# Substitutions in a minibinder against KNR4

A proline in a loop, with acidic residues close by, marked the binding site on KNR4, a cell wall assembly and cell proliferation coordinating protein from Oscillatoriophycideae. The 88-residue starting minibinder rested aromatic rings against that proline.

Target, possibly a single domain: MIEKWQDLLAELEVFENDEGSEIWNEEKLQAFEFETGITLPADYKTFCQVFGTGLFGEYMRIYCPNLEMSNLLLNSIKDEINKFPDPRHEKILKVTSLKKLLDSALIFGDSPSEDVVFWDLRTYDKVDKNYDIYIANSDCFNGEVHKIGRDFYEFVRDFCLGMKSYEVLPDSMRPSPQELILTFSPFNSQVNFMDDEC

Starting binder: MNKEEVIEKILEKSTFIPAEREREVLKAKLEKVSSEFARDLLRVVKKFNEKNSGASPYSRPVIDFRFAIFRLARLGSLEFLDKVDERI

Predicted complex (target, then binder):
């Protein structure tokens, strides 16, 4: 398990920065699971230990666990949906489905164009130790959401770094090939240049 | 300049955005903001480019600003823009 993640990291060009990285050890991951009651996917826990928080290519930031950030983003998306209720039948169904999905979501990544990736926490399976993974745009009022898989390792290798996005996303949501390069840029999410927290 | 001209200047100056498709997404968000916000954002983008001239696209300030500009454009908040300006 850890070997495939170490092998993947060895295939990437890594761009270190001065502030260090955000790596979580097993004890910190276990504390999160205990305090929140959330079971994290097994491969995601290994990712947090080997890679930590960072940007894959020029496309997807993936974070170590941050329930507060996830809740803030989810509430923001729900608030935008509620500002502009549309009674048209096709939009009502999509918006209702997205709101229900967001009630059970844990966001673990985002893109520059404000797509968010998240797990549906209702879908845990003890055999594969994964959840369904979805992507939606946080500025989306039409309820558009796409299931992109379950396996977290394949999500990173094939979706974030490969061409899986071209199989599962509509043209309007596909990253450019320039964004799907084999790089990893670690960062510490607790050091935020765009947030006024001390 | 009118708002459309300001937006085109913002897009032109946003060289830290590598994909034309992302520029189109940014443009769509900016069409909804106030003219005052758009003019202030242009000033901030120029300041960012000046202070980060020659910086790696993988450096933390460049990555952060690349992500932040979309959130700024979505929110259209002068208060948030001022906070970002202070951090550049």
């Amino acid at each position: 398990m850890i070997e495939k993640w170490q092998d993947l990291l060895a295939e990437l060009e890594v761009f270190e920065n001065d502030e260090g990285s955000e790596i979580w050890n097993e004890e910190k991951l276990q504390a999160f699971e205990f305090e929140t009651g959330i079971t994290l996917p097994a491969d995601y826990k290994t990712f947090c230990q080997v890679f930590g928080t960072g940007l894959f290519g020029e496309y997807m930031r993936i974070y170590c666990p941050n329930l507060e950030m996830s809740n803030l983003l989810l509430n923001s998306i729900k608030d935008e949906i509620n500002k502009f209720p549309d009674p048209r039948h096709e939009k009502i169904l999509k918006v209702t489905s997205l709101k229900k999905l967001l009630d059970s979501a844990l966001i673990f990544g985002d893109s520059p164009s404000e797509d968010v990736v998240f797990w549906d926490l209702r879908t845990y399976d003890k055999v594969d130790k994964n959840y369904d993974i979805y992507i939606a745009n946080s500025d989306c009022f039409n309820g558009e959401v796409h299931k992109i898989g379950r396996d977290f390792y394949e999500f990173v290798r094939d979706f974030c770094l490969g061409m899986k996005s071209y199989e599962v996303l509509p043209d309007s949501m596909r990253p450019s090939p320039q964004e799907l390069i084999l790089t990893f840029s670690p960062f510490n999410s607790q050091v935020n240049f765009m947030d006024d927290e001390c | 300049m009118n708002k459309e001209e300001v937006i085109e200047k913002i897009l032109e100056k946003s060289t830290f955005i590598p994909a034309e498709r992302e520029r189109e997404v940014l443009k769509a968000k900016l069409e909804k903001v106030s003219s005052e916000f758009a003019r202030d954002l242009l000033r901030v983008v120029k300041k960012f480019n000046e202070k980060n001239s020659g910086a790696s696209p993988y450096s933390r300030p460049v990555i952060d600003f690349r992500f932040a500009i979309f959130r700024l454009a979505r929110l259209g908040s002068l208060e948030f823009l001022d906070k970002v300006d202070e951090r550049i």

All structures and effects on binding came from calculation, and none from experiment. Each step altered the template, meaning the best design so far. Substituted residues belong to the binder, and the partners they touch belong to the target.

## Alanine 19 to serine, tyrosine 58 to histidine

Both positions lay in binder loops. Ala19 grazed Ser176, Gln178 and Glu179, while Tyr58 touched Phe15 and Ile181 and hydrogen-bonded to the target's Glu58. Predicted binding was stronger, and this design became the template. Ser19 gained a hydrogen bond to Glu179, and His58 kept only its packing against Phe15 and Glu58. A hydroxyl suits a neighboring carboxylate, but neither substitution was tested alone.

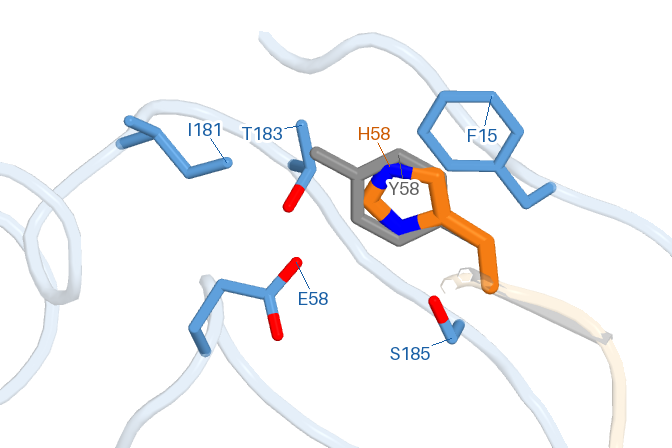
Tyrosine 58 (gray) to histidine (orange), with target residues in blue, including Phe15, Glu58 and Ile181. Only one of the repeated predictions is pictured each time, with dashes for its possible hydrogen bonds; the discussion ignores those that don't recur across predictions.

## Arginine 21 to methionine

In helix 2, Arg21 formed a salt bridge with Glu179 and lay against Arg174, hydrogen-bonding to its backbone. The substitution was expected to hurt and was dropped. Met21 merely touched Ser172, probably a poor exchange for a charged group that could donate hydrogen bonds.

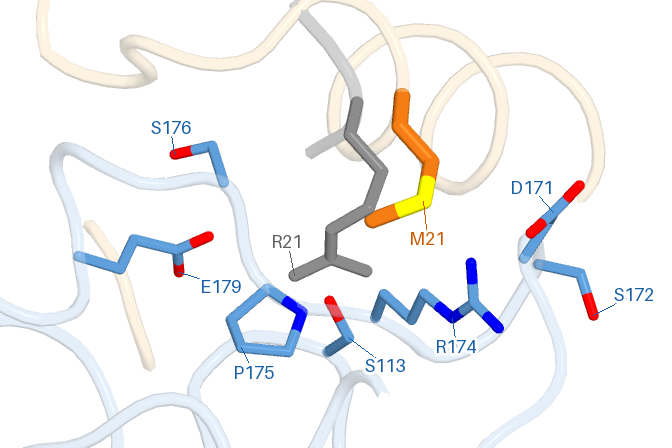
Arginine 21 to methionine, near the target's Ser172, Arg174 and Glu179.

## Histidine 58 to tyrosine, alanine 68 to leucine

His58 rested against Phe15 and Glu58, and Ala68, in helix 4, against Met194. Predicted binding was much weaker, so the template stayed. Tyr58 regained its hydrogen bond to Glu58, but Leu68 found no steady partner, and the binder's Arg66 lost its salt bridge with Glu179. These shifts did not clearly explain so large a decline.

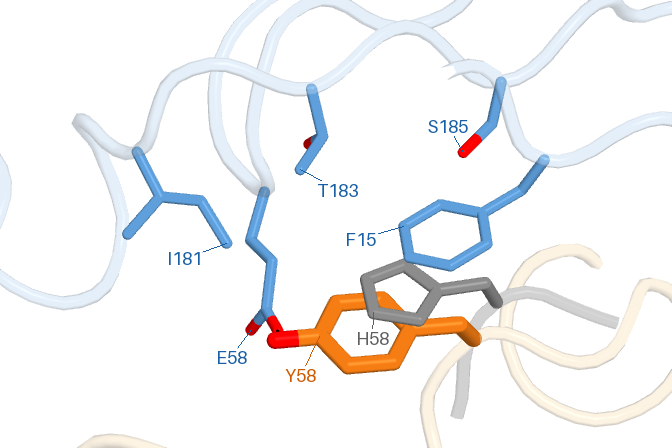
Histidine 58 to tyrosine, near the target's Phe15, Glu58 and Ile181.

## Lysine 29 to arginine

From helix 2, Lys29 made salt bridges with Glu114 and Asp139. Predicted binding hardly changed, and lysine stayed. Arg29 kept both bridges and added hydrogen bonds to Asn137 and the Ser113 backbone, while the binder's Phe70 lost touch with Glu114. Either positive side chain seemed adequate.

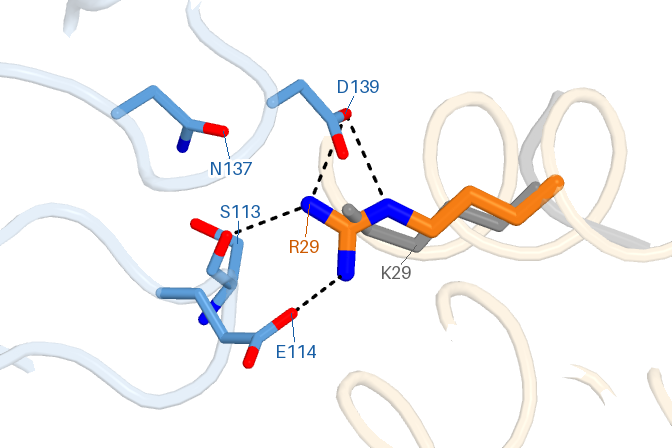
Lysine 29 to arginine, near the target's Ser113, Glu114, Asn137 and Asp139.

## Phenylalanine 70 to lysine

Phe70, in helix 4, covered Pro112, Ser113 and Glu114. Lysine gave weaker predicted binding and was set aside. It hydrogen-bonded to the Pro112 backbone but left Ser113, and made no salt bridge with Glu114. A broad ring probably covered this loop better than a narrow chain.

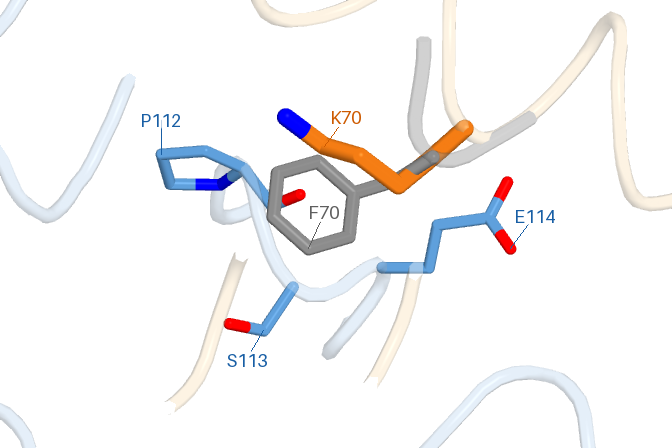
Phenylalanine 70 to lysine, beside the target's Pro112, Ser113 and Glu114.

## Arginine 74 to methionine, phenylalanine 80 to leucine

Arg74, in helix 4, paired with Glu114 and touched Asp139, while Phe80, in helix 5, met Met194 and Glu197. Together the substitutions were expected to hurt badly, and neither was kept. Met74 retained the packing without the salt bridge, Leu80 touched only Cys198, and the binder's Lys29 also lost its bridge to Glu114. Lost charge pairing was a plausible cause, though the smaller residue at 80 may have contributed.

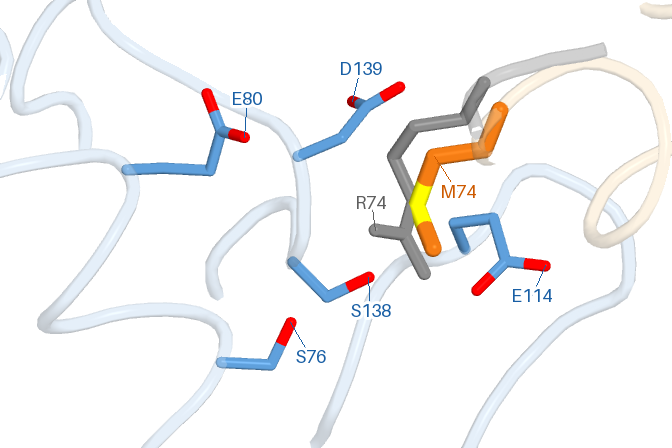
Arginine 74 to methionine, near the target's Glu80, Glu114 and Asp139.

## Lysine 32 to methionine

Lys32, in helix 2, had no stable contact with the target. Predicted binding stayed about level, leaving the template unchanged. Met32 found no steady partner either, so there was apparently little to gain or lose.

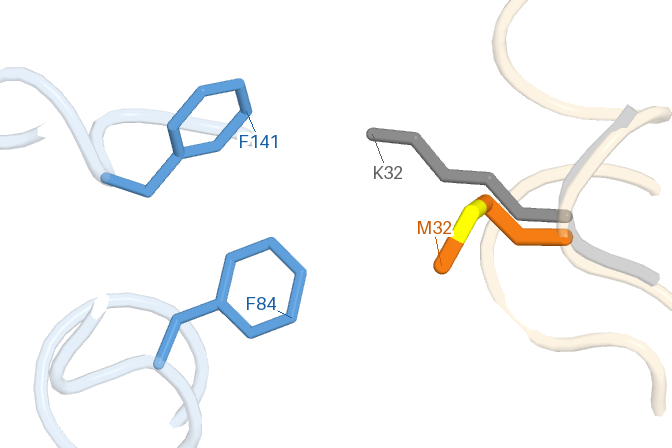
Lysine 32 to methionine, with the target's Phe84 and Phe141.

## Phenylalanine 65 to tyrosine, phenylalanine 70 to isoleucine

In helix 4, Phe65 leaned on Met194, and Phe70 spanned Pro112 through Glu114. Predicted binding weakened, and the pair was discarded. Tyr65 only brushed Met194, and Ile70 touched Glu114 alone. The result fitted a preference for a ring over the proline, although either substitution could have been responsible.

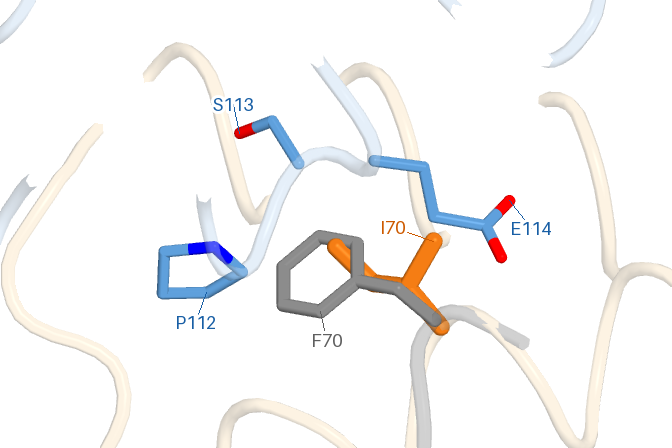
Phenylalanine 70 to isoleucine, beside the target's Pro112, Ser113 and Glu114.

## Arginine 21 to glutamate, phenylalanine 67 to glutamate

Arg21 held Arg174 and Glu179, while Phe67, in helix 4, nestled among Leu55, Arg61, Asp110, Ser111 and Pro112. Predicted binding was far weaker, and the template stood. The complex could not be modelled reliably, so the new contacts were unknown. Repulsion from Glu179 and a charge replacing a well-packed ring were both plausible causes.

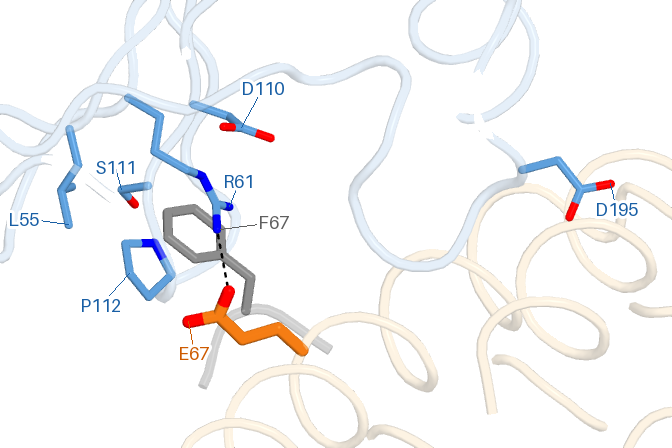
Phenylalanine 67 to glutamate, with the target's Leu55, Arg61, Asp110 and Pro112.

## Proline 18 to serine, arginine 60 to tyrosine

Pro18, in a loop, skimmed Glu58. Arg60, in helix 4, paired with the target's Glu19, touched Phe187 and hydrogen-bonded to the backbones of Asn188 and Val191. The pair was expected to make little difference and was not adopted. Ser18 hydrogen-bonded to Glu58, while Tyr60 kept the backbone bonds, added one to Asn192 and packed more widely. These gains may simply have offset the lost salt bridge.

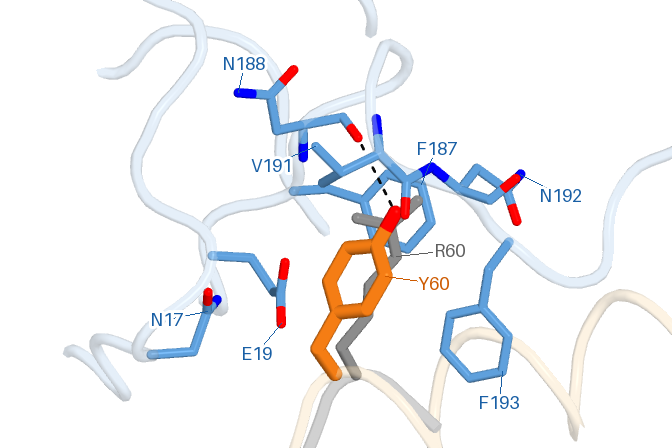
Proline 18 is not the focus of this view of arginine 60 to tyrosine, near the target's Glu19, Phe187, Asn188 and Asn192.

## Arginine 60 to lysine, alanine 68 to leucine

Arg60 linked Glu19 with the loop around Asn188, and Ala68 touched Met194. Predicted binding was essentially unchanged, as was the template. Lys60 lay against Glu19 and Asn188 without the salt bridge or hydrogen bonds, and Leu68 scarcely reached Met194. Position 60 appeared tolerant. Since leucine 68 was accommodated here, the earlier decline with it may have involved tyrosine 58.

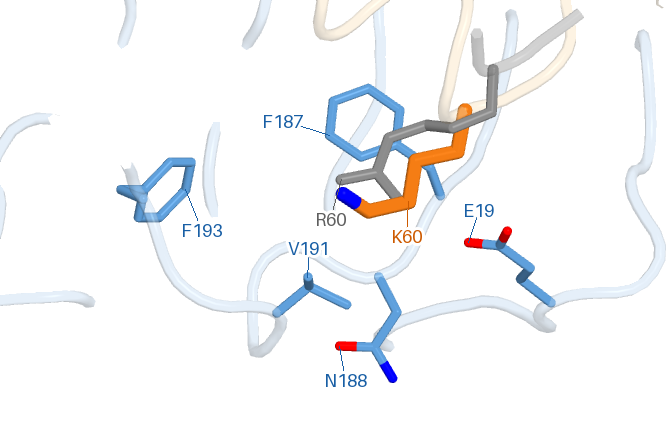
Arginine 60 to lysine, near the target's Glu19, Phe187 and Asn188.

## Isoleucine 63 to tyrosine, leucine 75 to aspartate

In helix 4, Ile63 sat against Leu55, while Leu75 barely reached Cys198. Much weaker predicted binding ruled the pair out. Tyr63 extended its packing to Ser185 and Phe187, Asp75 had no steady partner, and the binder's Arg21 shifted away from Arg174. The ring may have crowded the interface, or the aspartate unsettled the binder's helix, but the contacts did not decide this.

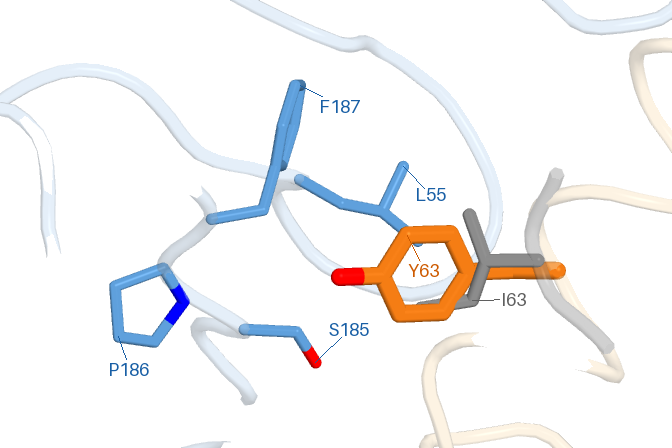
Isoleucine 63 to tyrosine, near the target's Leu55, Ser185 and Phe187.

## Lysine 29 to arginine, lysine 32 to arginine

Lys29 bridged Glu114 and Asp139, and Lys32 had no lasting partner. The combination was expected to help and became the template. Arg29 made the same contacts as when tried alone, while Arg32 formed a salt bridge with Asp139 and touched Phe141. Because Arg29 alone had been neutral, the gain probably came from Arg32, perhaps with its neighbor's support. Arginine's longer reach could explain why lysine had missed that bridge.

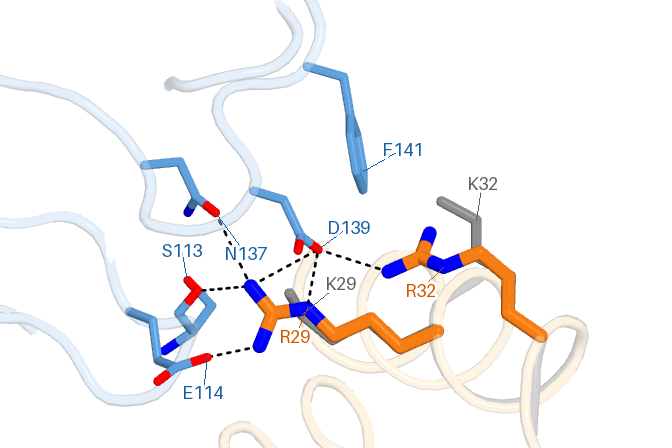
Lysines 29 and 32 to arginine, near the target's Glu114, Asp139 and Phe141.

## Glutamate 22 to leucine

Glu22, in helix 2, held its negative charge close to Glu179. Leucine strengthened predicted binding and was carried forward. It packed against Pro112, Ser113 and Glu179, probably replacing repulsion with a nonpolar fit, even though the binder's Arg66 lost some contact with Glu58.

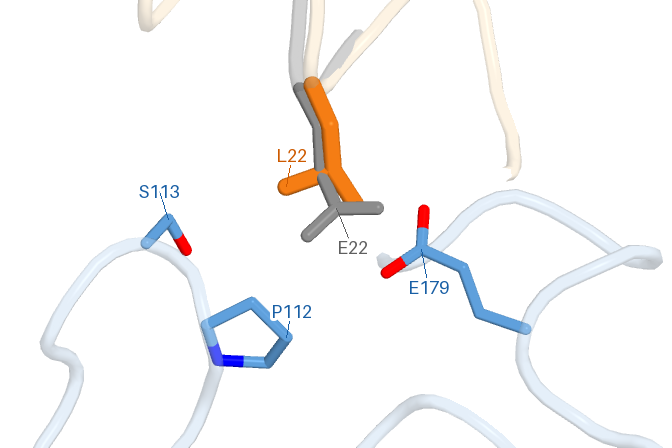
Glutamate 22 to leucine, near the target's Pro112, Ser113 and Glu179.

## Arginine 74 to glutamate

Arg74 now formed salt bridges with the target's Glu80 and Glu114, hydrogen-bonded to Ser76 and touched Ser138 and Asp139. With glutamate, predicted binding was weaker, so arginine stayed. Glu74 faced like charges on Glu80, Glu114 and Asp139. The binder's Arg71 picked up bonds to Ser76 and Glu114, apparently too little to compensate.

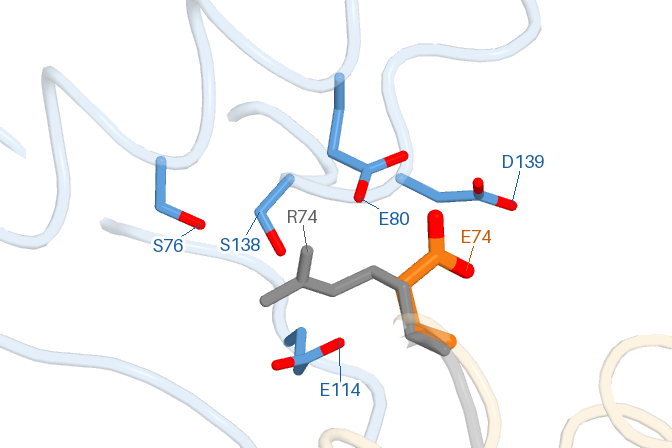
Arginine 74 to glutamate, near the target's Ser76, Glu80, Glu114 and Asp139.

## What the predictions favored

The best design carried Ser19, Leu22, Arg29, Arg32 and His58. Its interface was modelled confidently, and its predicted binding was far stronger than at the start.

Final binder: MNKEEVIEKILEKSTFIPSERLREVLKARLERVSSEFARDLLRVVKKFNEKNSGASPHSRPVIDFRFAIFRLARLGSLEFLDKVDERI

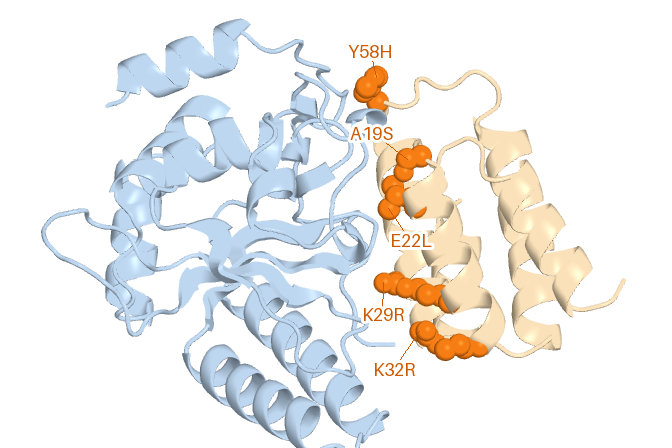
The final complex, with the target pale blue, the binder pale orange and the substituted side chains as orange spheres.

The predictions favored a nonpolar center bordered by positive charges. Around the target's Pro112, that meant leucine at binder position 22, phenylalanine at 70 and probably the phenylalanine at 67, with Ile63 against the nearby Leu55. The acidic patch of Glu80, Glu114 and Asp139 suited arginine at binder positions 32 and 74 and a positive residue at 29, while Glu179 and the Arg174 backbone suited arginine at 21. Ser19 and His58 were favored as a pair, and position 60 appeared flexible in its requirements.

The changes to avoid were placing acids opposite the target's carboxylates, removing the charge at 21 or 74, and giving up the rings over the proline. Extra contacts alone did not reliably strengthen predicted binding.